# Side-chain chemistry at a minibinder interface with mannitol-specific enzyme IIA

A binder for this site on the mannitol-specific phosphotransferase enzyme IIA component faces a mixed surface, where leucine, isoleucine, methionine and phenylalanine lie among polar and charged residues. Covering nonpolar groups is generally favorable, but stripping water from polar ones is costly unless they find new partners. The problem is to satisfy both kinds of group at once.

Target sequence: MELATERIQLNQTFSDWQDALTNIGAWLTNQGWVKAGYTESMIERQELMSVYIGNFVALPHGNEELVVKEGISLIQVPDGVNFGTKEEPKIATILFAVTFKKEQQLPMLQELAFFCAEIEQVIALSDAKTVSEVQAILEKNTTKFE

Starting minibinder, 72 residues: SLAMRQLYISVVNINQLYLLDLGYITADQELTNEEIVEKRLDAVEDINPEFAQYTKQVAKEYYEDEAEEAKQ

Computed backbone of the complex, before any changes:
Amino acid sequence: MELATERIQLNQTFSDWQDALTNIGAWLTNQGWVKAGYTESMIERQELMSVYIGNFVALPHGNEELVVKEGISLIQVPDGVNFGTKEEPKIATILFAVTFKKEQQLPMLQELAFFCAEIEQVIALSDAKTVSEVQAILEKNTTKFE
Amino acid sequence: SLAMRQLYISVVNINQLYLLDLGYITADQELTNEEIVEKRLDAVEDINPEFAQYTKQVAKEYYEDEAEEAKQ
């Protein structure tokens, strides 16, 4: 998996998942990758069922009709952000914002599942200090099941 | 193994997220991982048969791995 430098945000801190999605949505919009309203659509999606997938990873995504430039963006949150509830926490340190149309979503989710299945990869991403370190970690192959 | 368990959980969670996004399940349905694998992959198979089959294989290997570890 290869992510361009502009798709990587290091060392972010958010008070809660709503704060995280608000900031990420604003960033995606300012980059021109999504249209206005995308932030609200991500919040609505998280409210239906958390986008947390385990191993300290969450997959924010919203209304595909508002996507301008398809891509995956990585947001590193070393201190974590809770995508669950107080009673049932779901702490994510790596957020992958998935901005794809439906036909492309599943191949991207499969690749992310392969990568995130080994918690050591998620820890490495969370501990990375530079964009180049993140890119190097993402370019390593993970075990795939055939 | 821990790696196999984490792969299983992640793959099933992605199927659940995908089923919700496509409207095949609702947020108020409290489905277990096993229920997703055993009862809900037909919808995924209609859309992406390769991923549904992959999910079934991961679940099978996970269950076999757990059974083997219980013997040790």
């Amino acid at each position: 998996m290869e992510l361009a430098t502009e798709r990587i945000q290091l060392n972010q801190t958010f008070s809660d998942w709503q704060d995280a999605l608000t900031n990420i949505g604003a960033w995606l919009t300012n980059q021109g990758w999504v249209k206005a309203g995308y932030t609200e659509s991500m919040i609505e999606r998280q409210e239906l069922m958390s986008v947390y997938i385990g191993n300290f990873v969450a997959l924010p995504h919203g209304n595909e009709e508002l996507v301008v430039k398809e891509g995956i963006s990585l947001i590193q949150v070393p201190d974590g952000v809770n995508f669950g509830t107080k009673e049932e926490p779901k702490i994510a340190t790596i957020l992958f914002a998935v901005t794809f149309k439906k036909e492309q979503q599943l191949p991207m989710l499969q690749e992310l599942a392969f990568f995130c299945a080994e918690i050591e990869q998620v820890i490495a991403l969370s501990d990375a200090k530079t964009v180049s370190e993140v890119q190097a970690i993402l370019e390593k192959n993970t075990t795939k099941f055939e | 193994s821990l790696a196999m368990r984490q792969l299983y959980i992640s793959v099933v969670n992605i199927n659940q997220l995908y089923l919700l996004d496509l409207g095949y399940i609702t947020a108020d349905q409290e489905l277990t991982n096993e229920e997703i694998v055993e009862k809900r992959l037909d919808a995924v198979e209609d859309i992406n048969p390769e991923f549904a089959q992959y999910t079934k294989q991961v679940a099978k290997e996970y269950y076999e791995d757990e059974a083997e570890e219980a013997k040790q």

All structures and binding outcomes here come from computation, with nothing measured at the bench.

The binder's helix 1 supplies most of the starting interface, with further contacts from helix 3 and the loops. Each trial makes two substitutions in the best design so far and is compared with that design.

## Trial 1: L17I and Y63K

With L17I in helix 1 and Y63K in helix 3, the design is predicted to bind about as well as before. Binder Leu17 rests against target His61, whereas isoleucine, branched nearer the backbone, only grazes it and its neighbors. Binder Leu20 gains contact with target Leu48, perhaps compensating, and position 63 has no lasting contact in either form. The starting design stays.

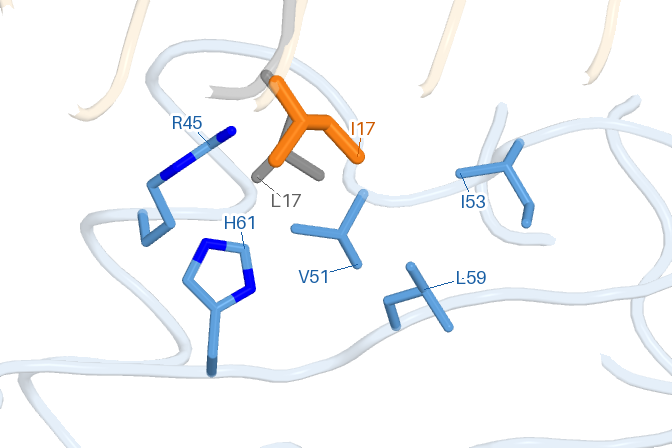
L17I near target Arg45, Val51, Ile53, Leu59 and His61, with the old side chain gray, the new one orange and target residues blue. Throughout, dashed lines are the polar contacts of just the one model drawn; only those that persist from model to model count as bonds in the text.

## Trial 2: L7K and L22N

The helix 1 substitutions L7K and L22N give a design that is predicted to bind much better. Binder Lys7 keeps leucine's contact with target Ala117 and adds a salt bridge to Glu118, as suits a hydrocarbon chain with a charged tip. Binder position 22 trades packing against target Lys102 for a hydrogen bond to Gln105.

Binder Ile14 and Leu17 also reach target Leu59, and Leu17 meets target Leu109. Polar pairing and closer packing may both contribute, although neither substitution is tested alone. Both are carried forward.

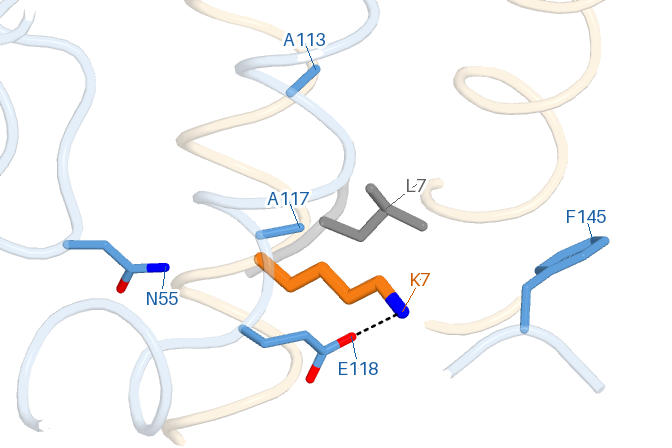
L7K with target Asn55, Ala113, Ala117, Glu118 and Phe145.

## Trial 3: Y18I and Y54I

After Y18I in helix 1 and Y54I in helix 3, the variant is predicted to bind much worse. Binder Tyr18 spans target Gln105, Leu106 and Leu109, but the smaller isoleucine reaches only Leu106. Binder Ile54 keeps target Phe114 and adds Phe145. Elsewhere in the binder, Lys7 loses its salt bridge and Ile14 loses some packing. Removing the rings may disturb how helix 1 sits, and both tyrosines are retained.

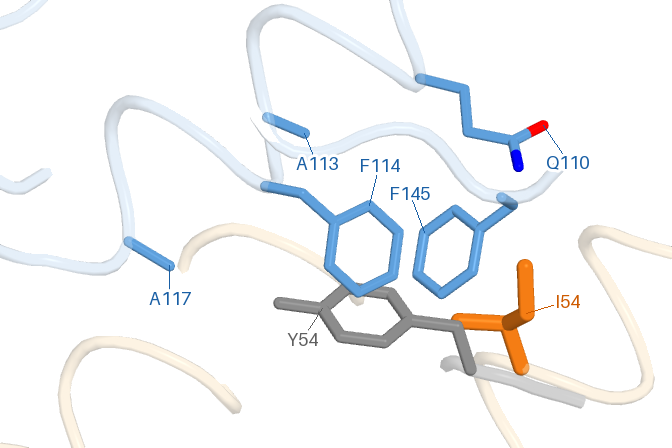
Y54I beside target Gln110, Ala113, Phe114, Ala117 and Phe145.

## Trial 4: N22H and F51I

Predicted binding is much worse with N22H in helix 1 and F51I in helix 3. Binder His22 lies against target Lys102, giving up asparagine's hydrogen bond to Gln105. Binder Ile51 keeps target Leu106 and Gln110 but misses Ala113, which phenylalanine reaches. The lost hydrogen bond or isoleucine's branched shape could be responsible, and neither substitution is kept.

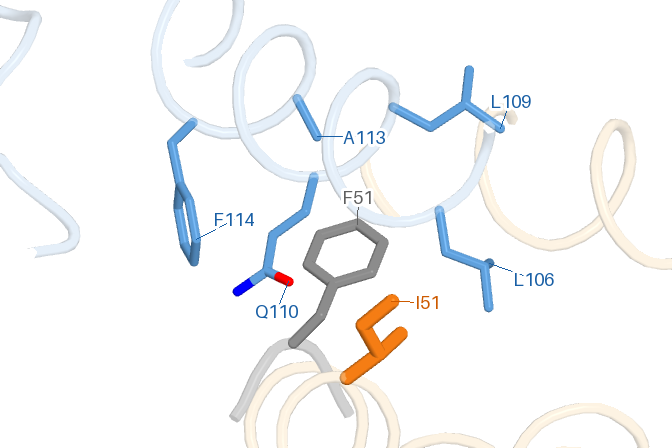
F51I among target Leu106, Leu109, Gln110, Ala113 and Phe114.

## Trial 5: I14F and Y18I

The variant carrying I14F and Y18I, a turn apart on helix 1, is predicted to bind much worse. Binder Phe14 retains isoleucine's target partners, Ile53, Leu59, Leu109 and Ala113, and adds Gln110. However, binder Ile18 again reaches only target Leu106, and binder Asn13 loses its hydrogen bond to the backbone of target Ile53.

Two unfavorable variants now share Y18I, which suggests that the tyrosine matters without isolating it. The pair is dropped.

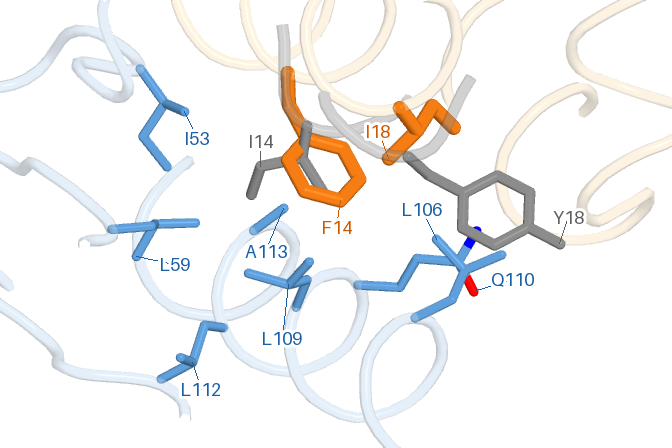
I14F and Y18I with target residues including Ile53, Leu59, Leu106 and Leu109.

## Trial 6: L17M and A27G

Combining L17M in helix 1 with A27G in the following loop makes predicted binding much worse. Binder Met17 keeps target Leu59 and His61 but exchanges Leu109 for Val51. Without alanine's methyl group, binder Gly27 hardly reaches target Leu48. Binder Tyr18 also loses target Gln105 and Leu109. Both new residues are more flexible than the old ones and may cost more to hold in place. Neither is adopted.

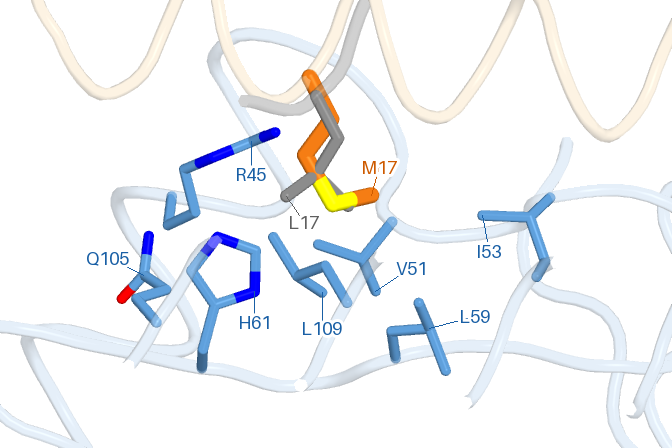
L17M with target residues including Val51, Leu59, His61 and Leu109.

## Trial 7: A3K and R40F

With A3K in helix 1 and R40F in helix 2, the design is predicted to bind better. Neither original residue has a steady partner on the target. Now binder Lys3 forms a salt bridge with target Glu120, and binder Phe40 lies against target Leu106. Binder Glu50 also gains a hydrogen bond to target Gln110.

The gain plausibly comes from widening the interface, through charge pairing, nonpolar burial or both. This becomes the best design so far.

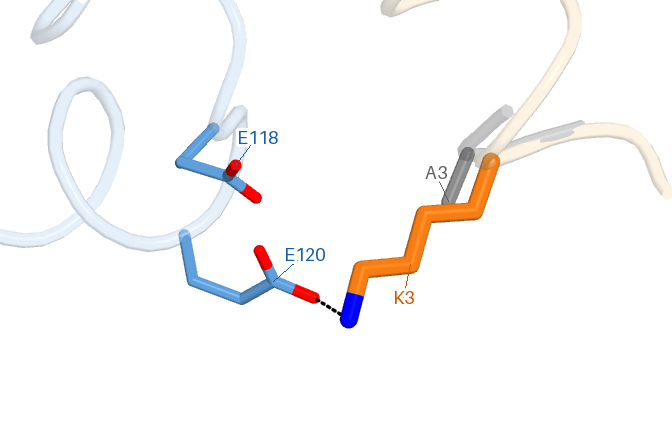
A3K beside target Glu118 and Glu120.

## Trial 8: Q6K and K56L

Q6K in helix 1 and K56L in helix 3 leave predicted binding essentially unchanged. Either residue at binder position 6 only brushes target Asn55 and Ile119, and position 56 makes no lasting contact. This new lysine forms no salt bridge, suggesting that positive charge needs a partner to help. The best design so far stands.

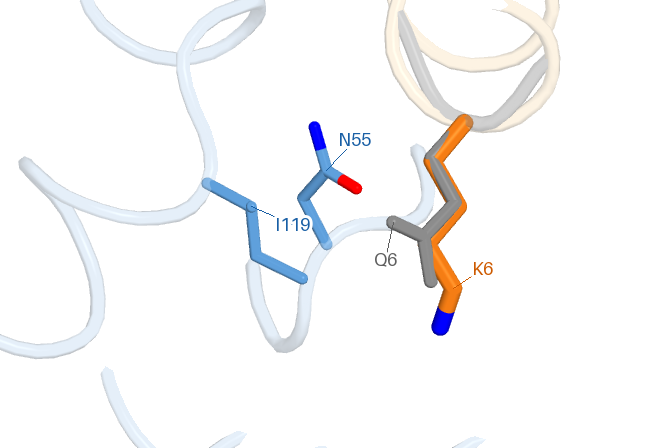
Q6K near target Asn55 and Ile119.

## Trial 9: I14D and L20M

A design with I14D and L20M, both in helix 1, is predicted to bind much worse. Beforehand, binder Ile14 sits among target Ile53, Leu59, Leu109 and Ala113, while binder Leu20 covers target Leu48 and Met49. The variant cannot be placed reliably, so its contacts are unknown. The cost of burying aspartate's charge among hydrocarbons is a likely cause, though the methionine may contribute. Both are discarded.

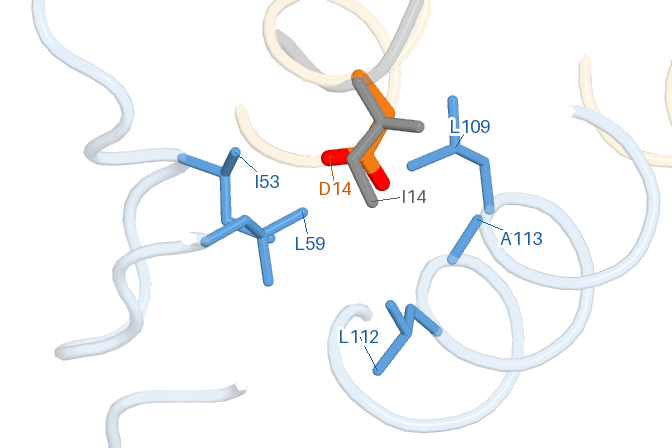
I14D, with the variant laid onto the earlier design's pose, among target Ile53, Leu59, Leu109, Leu112 and Ala113.

## Trial 10: D21S and F51E

D21S in helix 1 and F51E in helix 3 also yield much worse predicted binding. Binder Asp21 makes a salt bridge to target Arg45 and hydrogen bonds to His61 and Gln105, whereas serine engages only Arg45. Binder Glu51 pairs with target Lys144 but gives up Leu109 and Ala113. The new salt bridge apparently cannot repay a reduced polar network and a charge beside target Leu106. The pair is set aside.

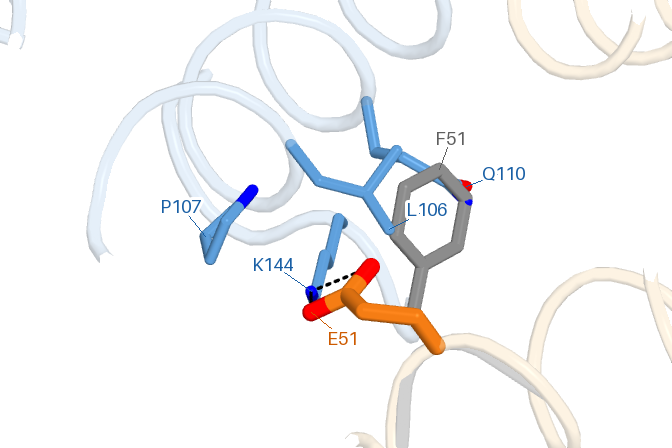
F51E, with the old binder laid onto the new pose, near target Leu106, Pro107, Gln110 and Lys144.

## Trial 11: Q6T and E50I

Given Q6T in helix 1 and E50I in helix 3, the design is predicted to bind about equally well. Binder position 6 remains marginal. Binder Ile50 keeps contact with target Phe114 but loses glutamate's hydrogen bonds to Gln110 and the Phe145 backbone. Those bonds may be worth little because water can replace them. Neither substitution is carried forward.

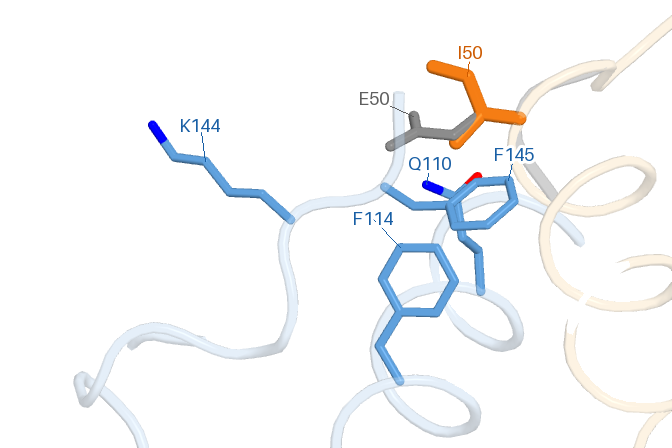
E50I with target Gln110, Phe114, Lys144 and Phe145.

## Trial 12: Q6N and L17I

Predicted binding hardly changes with Q6N and L17I in helix 1. Binder Asn6 merely skims target Asn55. Binder Ile17 retains target Leu59 but loses His61 and Leu109. As in trial 1, isoleucine seems an adequate nonpolar replacement despite its sparser contacts. The best design so far is unchanged.

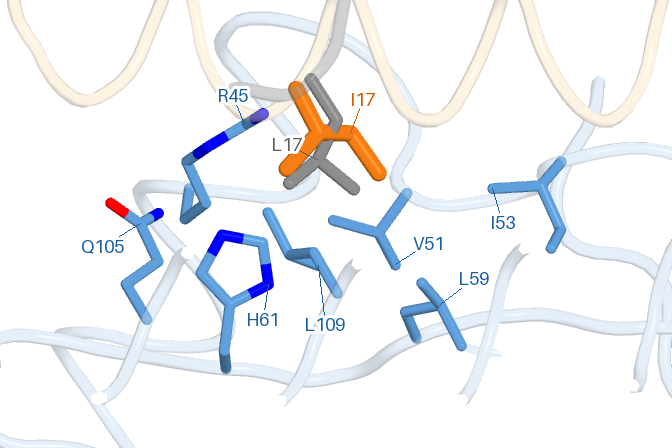
L17I with target residues including Ile53, Leu59, His61 and Leu109.

## Trial 13: K3Y and Q53I

The pair K3Y in helix 1 and Q53I in helix 3 is roughly neutral for predicted binding. Binder Tyr3 replaces the salt bridge to target Glu120 with a hydrogen bond to Glu118, while binder position 53 touches target Phe145 in either form. That salt bridge therefore appears replaceable. The binder keeps Lys3 and Gln53.

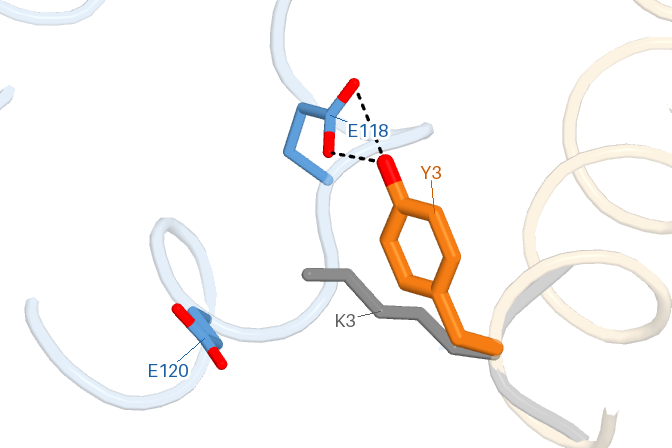
K3Y beside target Glu118 and Glu120.

## Trial 14: A27W and Q57F

With A27W in the loop and Q57F in helix 3, the variant is predicted to bind much as before. Binder Trp27 meets target Leu48, just as alanine does, and binder Phe57 loses glutamine's contact with target Phe145. The large rings find no additional partners, which may explain why they bring no gain. Neither is retained.

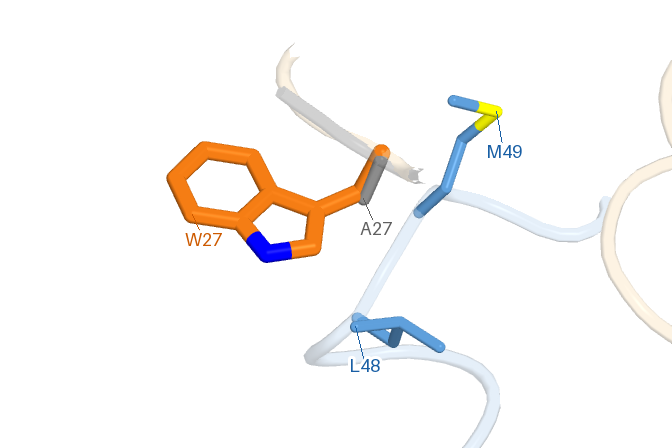
A27W next to target Leu48 and Met49.

## Trial 15: Y18E and D21A

Introducing Y18E and D21A into helix 1 produces a design that is predicted to bind much worse. No dependable bound structure emerges, so only the old contacts can guide interpretation. Glutamate would put charge where the binder's ring covers target Leu106 and Leu109, and alanine cannot make aspartate's bonds to target Arg45, His61 and Gln105. Either change could be costly, and both are dropped.

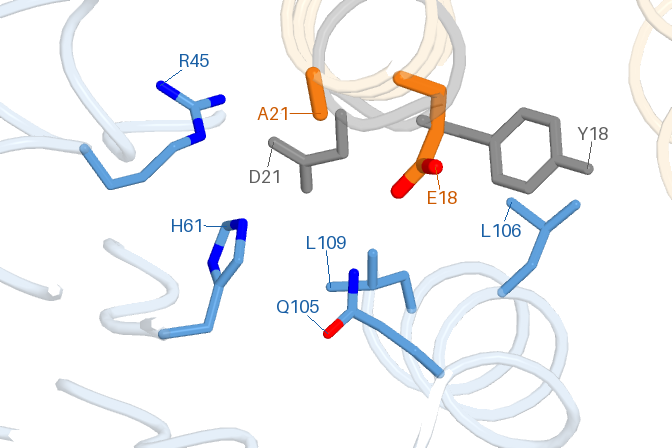
Y18E and D21A with target Arg45, His61, Gln105, Leu106 and Leu109.

## Trial 16: L17F and Q57F

L17F in helix 1 and Q57F in helix 3 leave predicted binding about level. Binder Phe17 keeps target Leu59 and exchanges His61 and Leu109 for Met49, Val51 and Ile53. Binder Phe57 here stays against target Phe145. The surface facing position 17 seems to offer alternative ways to pack a nonpolar group. The best design so far remains in place.

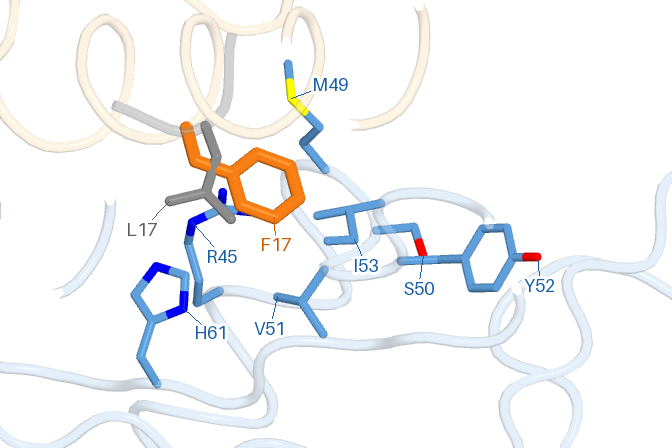
L17F with target residues including Met49, Val51, Ile53 and His61.

## Trial 17: S10L and Q16Y

After S10L and Q16Y in helix 1, the design is predicted to bind about the same. Binder Leu10 settles against target Ile53, Asn55, Cys116 and Ala117, which serine scarcely reaches. Binder position 16 keeps target Met49, while binder Tyr18 loses target Gln105. The contacts do not clearly explain why the added packing brings no benefit. The pair is not adopted.

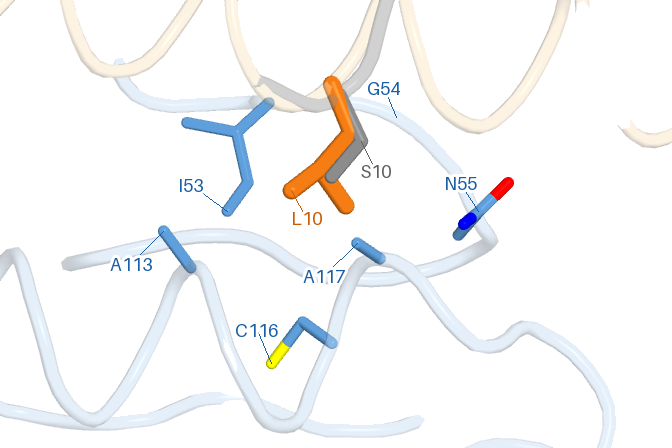
S10L with target residues including Ile53, Asn55, Cys116 and Ala117.

## Trial 18: Q16E and F51L

Q16E in helix 1 and F51L in helix 3 make little difference to predicted binding. Binder Glu16 still lies against target Met49. Binder Leu51 keeps only target Gln110, losing Leu106, Leu109 and Ala113. A ring thus seems optional here, and lost packing at position 51 is unlikely to explain trials 4 and 10 by itself. Neither substitution is kept.

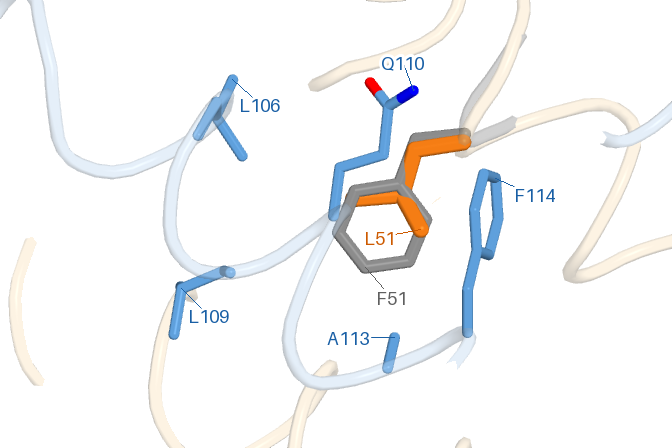
F51L among target Leu106, Leu109, Gln110, Ala113 and Phe114.

## The best design and what the target wants

The best design overall comes from trial 7. It carries A3K, L7K, L22N and R40F and is predicted to bind much better than the start.

Final sequence: SLKMRQKYISVVNINQLYLLDNGYITADQELTNEEIVEKFLDAVEDINPEFAQYTKQVAKEYYEDEAEEAKQ

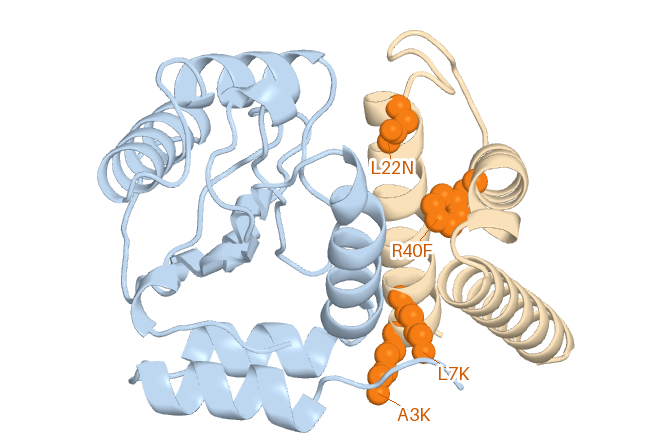
The whole final complex, with the target pale blue, the binder pale orange and side chains that differ from the start as orange spheres.

The predictions favor a nonpolar center on helix 1, with binder Ile14, Leu17 and Tyr18 covering target Ile53, Leu59, Leu106, Leu109 and Ala113. Binder Phe40 and Phe51 extend this cover around target Leu106, and binder Tyr54 meets target Phe114. Position 17 also accepts isoleucine or phenylalanine, and position 51 accepts leucine.

Around that center, they favor matched polar groups: binder Asp21 facing target Arg45, His61 and Gln105, binder Asn22 facing target Gln105, and lysines at binder positions 7 and 3 facing target Glu118 and Glu120. Position 3 also takes tyrosine, and positions 6, 10, 16, 50, 53 and 57 tolerate the replacements tried.

The predictions disfavor variants with acidic residues at binder positions 14, 18 or 51, or without Tyr18 or Asp21. Phe14, Met17, His22, Gly27, Ile51 and Ile54 in the binder also warrant caution. Because substitutions come in pairs, each of these preferences for a single position remains an inference.